Designing a minibinder against a DUF2513 domain-containing protein

An isoleucine set between a proline and a threonine, on a short stretch of helix, is the landmark of this site on a DUF2513 domain-containing protein from Verrucomicrobiota. Around it lie other nonpolar side chains, a loop glycine and a pair of arginines. All structures and binding effects described here are computed, and none has been measured.

The target sequence is: MRRDLDVVRQLLELFEKELPGHPVRQIAGEFGIPAIKVCEHIALMCEAGLLEGNCQPITGRIYVKRITWAGHDFLDAARNEDVWQKTKEKAKAAGSWTFALILEILKTEAAKRISGLIS

The starting design, a helical minibinder of 87 residues, is: SERDKRLLDMAEDHAVLVDQYLAEATPSDKSVETIRKGIQYIQELLKELKNATSPEGEEAKRLLREAYKKLVARLAKFEAEVAAMNN

Each candidate carries script-chosen swaps and is compared with the baseline, the best design so far. The first baseline is the starting design, which has no reliable predicted pose on the target.

Candidate 1 makes L17F in binder helix 1 and K37R in helix 2, where neither old residue has contacts to go on. It underperforms in silico. It cannot be placed reliably either, so the structure offers no explanation.

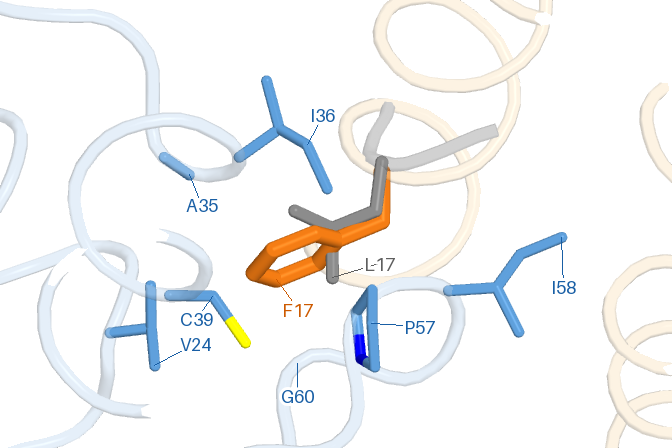
L17F near target A35, I36 and I58, with the old side chain gray, the new one orange and target residues blue. The close-ups each come from a single predicted structure, whose polar contacts are dashed; the text counts only contacts that most of the models share.

Candidate 2 tries M10Y in helix 1 and Y41R in helix 2, again with no earlier contacts to consult. It outperforms the start in silico by a wide margin and becomes the baseline. Binder Y10 hydrogen-bonds to the backbone of target G60 and lies against R61 and I62. Binder R41 meets target T59 and R61, despite sharing the latter's charge. The tyrosine may help fix the pose, but the swaps are not tested separately.

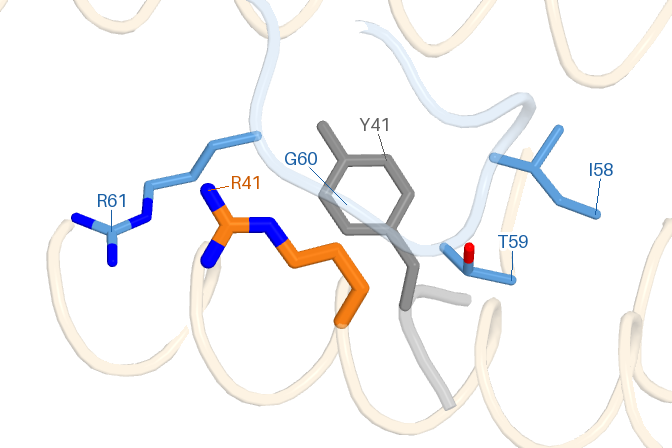
Y41R beside target T59 and R61.

Candidate 3 has E12R and V18I, both in helix 1. Binder E12 forms a salt bridge with target R25, and V18 touches target I58. The pair underperforms badly in silico, leaving no dependable pose. Repulsion between arginines is a plausible cause, as is crowding at I58.

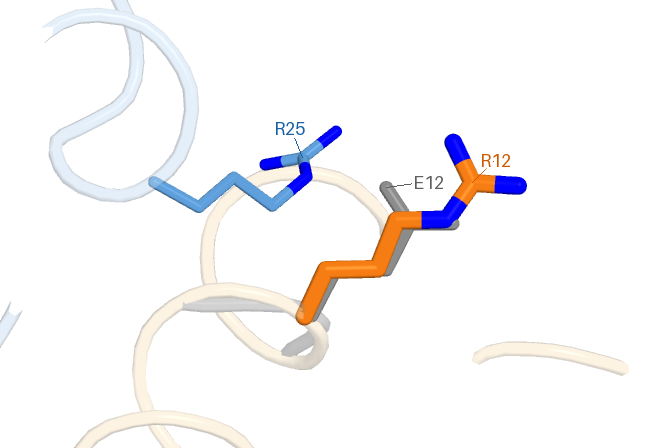
E12R near target R25, overlaid on the baseline pose.

In candidate 4, V18Y replaces the valine against target I58, and K37L replaces a lysine resting on target T59. In silico it underperforms heavily, and its placement becomes uncertain. A tyrosine ring may be too much for the space valine fills.

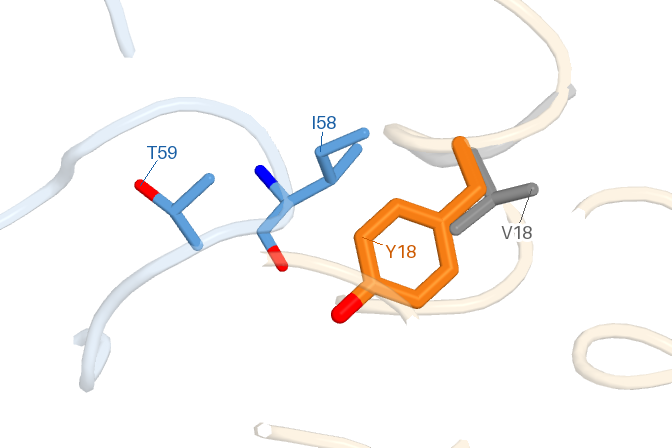
V18Y near target I58 and T59, overlaid on the baseline pose.

Candidate 5 combines L17M with I35W. Binder L17 nestles among target A35, I36, C39 and I62, while I35, in binder helix 2, only grazes target I58. The result is a large underperformance in silico, with no trustworthy pose. Flexible methionine may fill the patch less well, or tryptophan may disturb the binder's own packing.

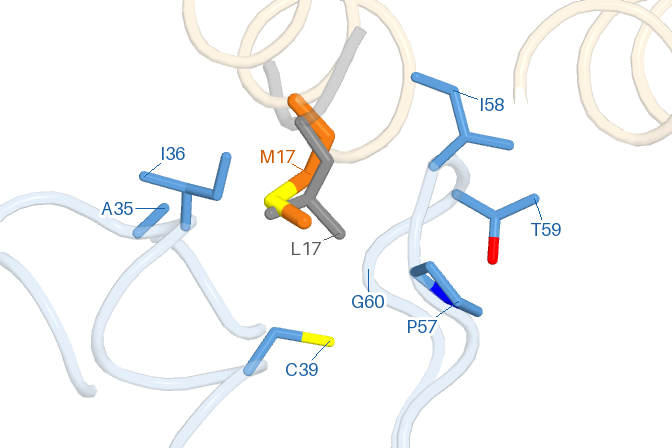
L17M among target A35, I36 and C39.

Candidate 6 brings Q20M in helix 1 and G38D in helix 2. Binder Q20 hydrogen-bonds to the backbone of target A35 and I36, and G38 just brushes target I58 and T59. It strongly underperforms in silico and no longer docks convincingly. Methionine cannot reproduce the amide's hydrogen bonds, and aspartate adds charge near a nonpolar surface, so either could hurt.

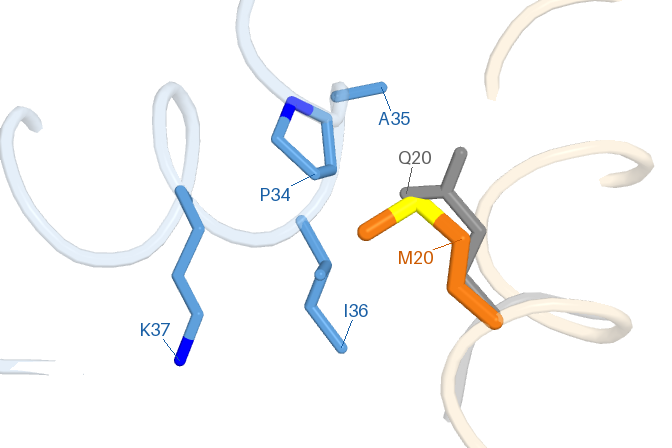
Q20M near target A35 and I36, overlaid on the baseline pose.

Candidate 7 uses L17F and Q20K, changing both the leucine and the glutamine that meet target A35 and I36. In silico this underperforms by a long way, without a settled pose. The ring may crowd the patch, while lysine cannot accept a hydrogen bond as glutamine can.

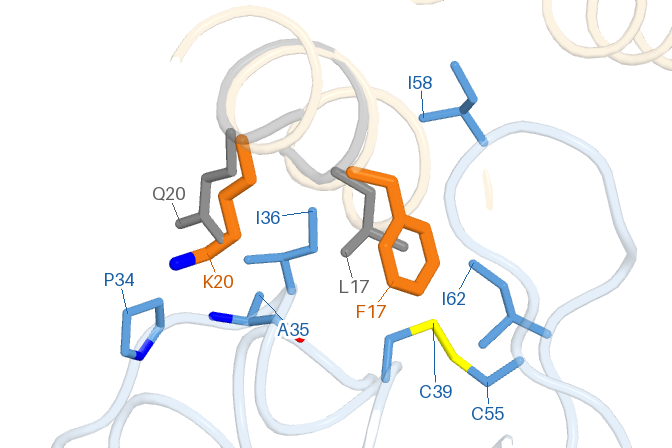
L17F and Q20K near target A35, I36 and C39, overlaid on the baseline pose.

Candidate 8 makes Y10W and E12L. The tyrosine bonds to the backbone of target G60 and touches R61 and I62, and the glutamate pairs with target R25. It outperforms the baseline in silico, and both swaps carry forward. Binder W10 keeps the hydrogen bond and sits against target G60 and I62, while L12 leans on target R25. Binder Y21 lets go of target I36, and R41 of target R61. The broader ring or leucine's contact with the arginine may compensate; either way, this salt bridge looks dispensable.

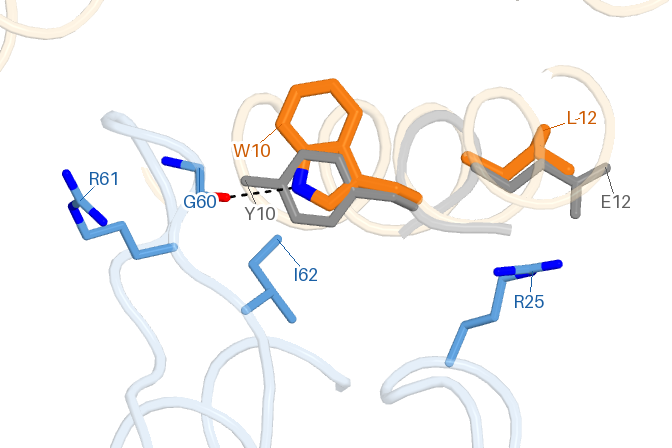
Y10W and E12L with target R25, G60, R61 and I62.

Candidate 9 has L17I, R41G and, in helix 3, L71V. Binder L17 touches target A35, I36, C39, P57 and I62, R41 touches target T59, and L71 reaches target I58. This set underperforms in silico. The new isoleucine meets target A35, I36 and I58 but not C39, the glycine hardly reaches T59, and the valine has no lasting contact. Other contacts rearrange, with binder D9 and W10 losing backbone hydrogen bonds. Thinner packing is a likely cause.

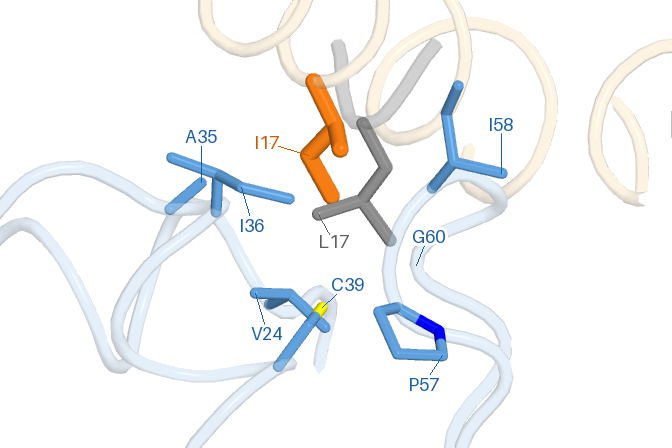
L17I among target A35, I36, C39 and I58.

Candidate 10 introduces H14F in helix 1, with R41Y and I42S in helix 2. Binder H14 hydrogen-bonds to the backbone of target I58, R41 rests on target T59, and I42 has no consistent target contact. In silico it outperforms the baseline and replaces it. Binder F14 now presses on target I58, Y41 covers target T59 and R61, and S42 stays off the interface. Binder W10 trades target G60 for R61, while D13 and V16 gain packing against target R25 and D9 loses its backbone hydrogen bond there. Aromatic packing and less positive charge near R61 could both help.

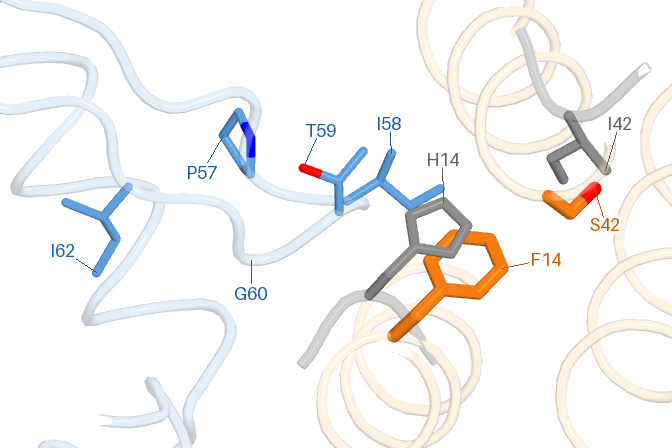
H14F and I42S with target I58, T59 and G60.

Candidate 11 applies W10F and Y41N to rings that both touch target R61, with Y41 also on target T59. It underperforms in silico. Binder F10 still meets R61, and N41 hydrogen-bonds to the backbone of target I58 while touching T59 and G60. However, binder D13 and V16 lose packing on target R25, and L17 on target I58. The added contacts apparently do not repay the lost ones.

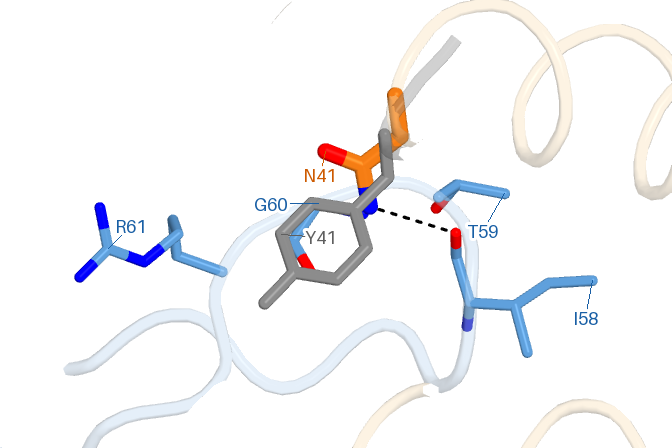
Y41N beside target I58, T59, G60 and R61.

Candidate 12 pairs D13N with L17H. Binder D13, in helix 1, lies against target P23, V24 and R25, bonds to the backbone of V24 and R25, and forms a salt bridge with R25. Binder L17 now touches target A35, I36, C39, I58 and T59. The candidate underperforms severely in silico and has no credible pose. Losing the charge and putting a polar ring in a greasy patch are both reasonable suspects.

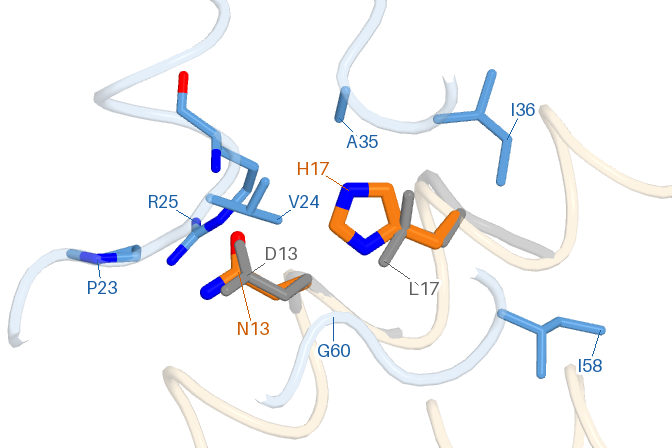
L17H and D13N near target R25, A35 and I36, overlaid on the baseline pose.

Candidate 13 makes W10Y, at the ring against target R61, and E24N, at a helix 1 position without a stable target contact. In silico, it underperforms. Binder Y10 still touches R61 and N24 stays clear, while L17 shifts from target T59 to G60 and Q20 leaves target P34. The larger ring may be preferable, though these small changes explain little.

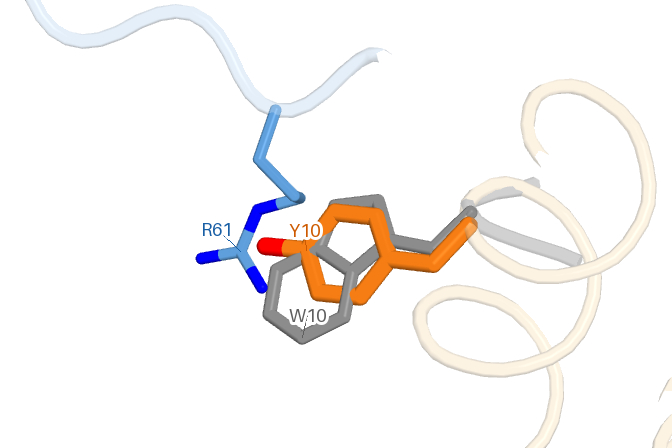
W10Y against target R61.

Candidate 14 carries K37E and Y41E. Binder K37 only skims target Q56, whereas Y41 lies across target T59 and R61. It underperforms by a wide margin in silico, and the pose becomes unreliable. Glutamate might seem a natural partner for R61, but any attraction probably fails to replace the ring's packing.

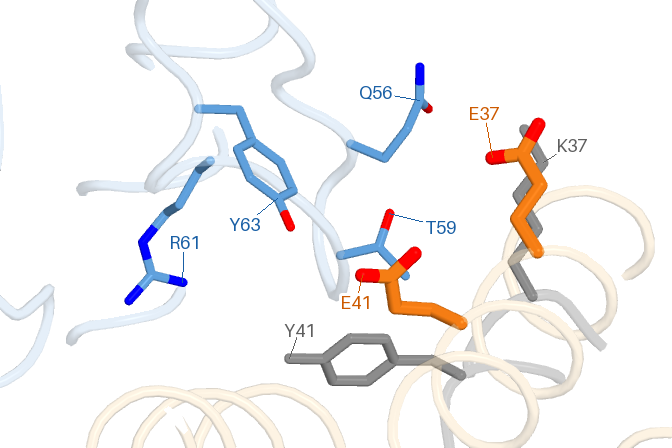
Y41E and K37E near target Q56, T59 and R61.

Candidate 15 combines F14M, V16I and Y41F. The phenylalanine touches target I58, the helix 1 valine target R25, and the tyrosine target T59 and R61. In silico the trio underperforms greatly. Binder I16 and F41 keep those partners, but M14 makes only glancing contact. Binder L71 gains target I58, L17 loses target T59, and D13 loses target P23 and its bond to the R25 backbone. Removing the ring at 14 may loosen helix 1, though the other swaps could contribute.

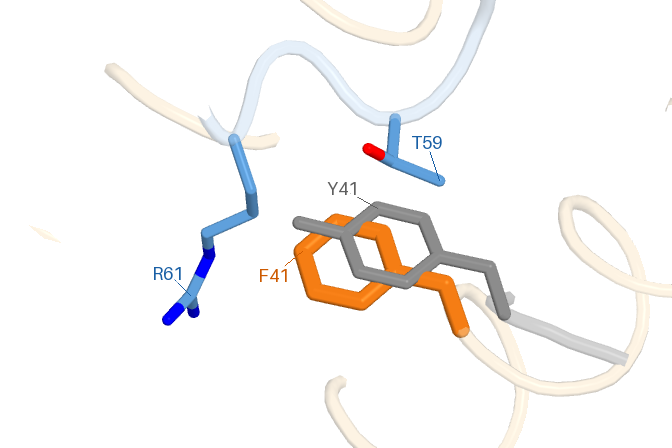
Y41F against target T59 and R61.

Candidate 16 joins D13N, at the aspartate holding target P23 through R25, to K50E, in a binder loop with no persistent target contact. It underperforms sharply in silico and cannot be placed with confidence. Since asparagine keeps roughly the same shape and both D13N candidates lose the pose, the charge probably matters, though neither isolates it.

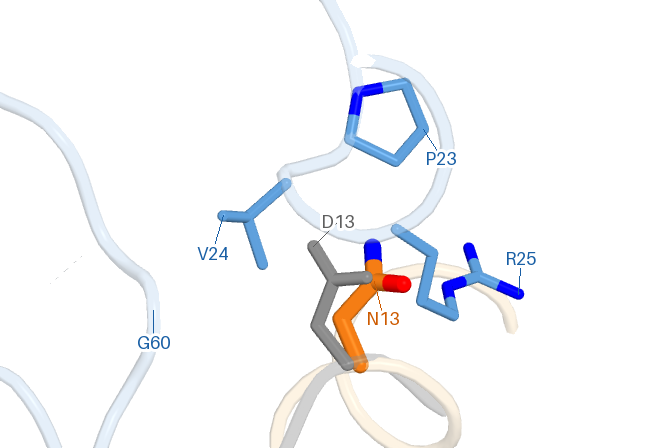
D13N near target P23, V24 and R25, overlaid on the baseline pose.

Candidate 17 has D9L and L12W in helix 1. Binder D9 touches target P23 and forms a salt bridge with R25, which binder L12 also contacts. A steep underperformance follows in silico, with no clear docking position. The arginine may miss its acidic partner or be crowded by tryptophan.

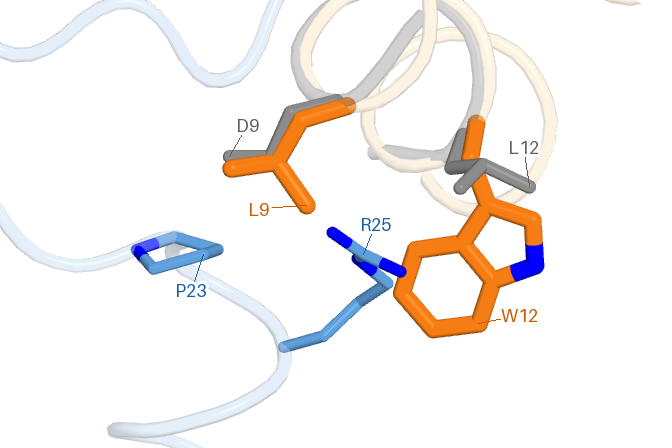
D9L and L12W near target P23 and R25, overlaid on the baseline pose.

Candidate 18 makes L17E, V18A and Y41R. The leucine occupies the target's nonpolar patch, the valine touches target I58, and the tyrosine covers target T59 and R61. It heavily underperforms in silico, yielding no reliable pose. Burying glutamate and trimming valine seem the likelier costs, since an earlier baseline docks with R41.

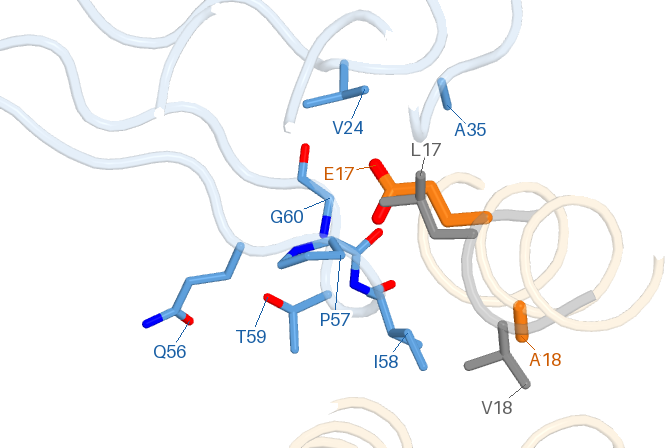
L17E and V18A near target A35, I58 and T59.

Candidate 19 brings together D13R, L17Y and L71F. Binder D13 pairs with target R25, L17 sits between target I36 and I58, and L71 scarcely reaches I58. In silico it underperforms drastically, and its pose is unresolved. Charge reversal beside R25 and extra bulk in the nonpolar patch are both plausible reasons.

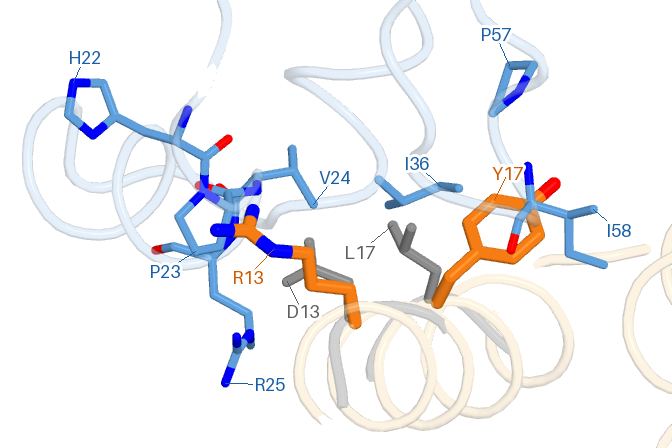
L17Y and D13R near target R25, I36 and I58, overlaid on the baseline pose.

The best design overall is candidate 10, which far outperforms the start in silico and has a confidently predicted interface. Its net swaps are M10W, E12L, H14F and I42S, with position 41 back at tyrosine.

Its sequence is: SERDKRLLDWALDFAVLVDQYLAEATPSDKSVETIRKGIQYSQELLKELKNATSPEGEEAKRLLREAYKKLVARLAKFEAEVAAMNN

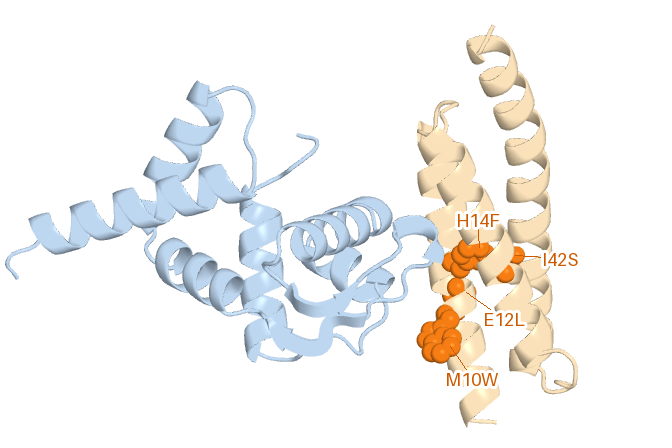
The whole final complex, with the target pale blue, the binder pale orange and side chains that differ from the start as orange spheres.

For this target, the predictions favor an interface carried mostly by binder helix 1. Around target R25, they favor aspartates at binder 9 and 13, with D13 also bonding to the target backbone, and modest nonpolar side chains at 12 and 16. At target A35, I36 and C39, they favor leucine at binder 17, supported by glutamine at 20 for backbone hydrogen bonds. Every candidate replacing that leucine does worse, though always with other swaps present.

Target I58 is best served in the models by a largely nonpolar surround of binder F14, L17, V18, Y21 and T34. Target R61 suits aromatic neighbors, tryptophan at binder 10 and tyrosine at 41, the latter also covering target T59. Because the swaps come in groups, these preferences remain inferences. With that caveat, the predictions argue against neutralizing binder D9 or D13, aiming positive charge at target R25, putting polar or bulkier side chains at binder 17 and 18, and adding acids to the face of helix 2 that meets the target.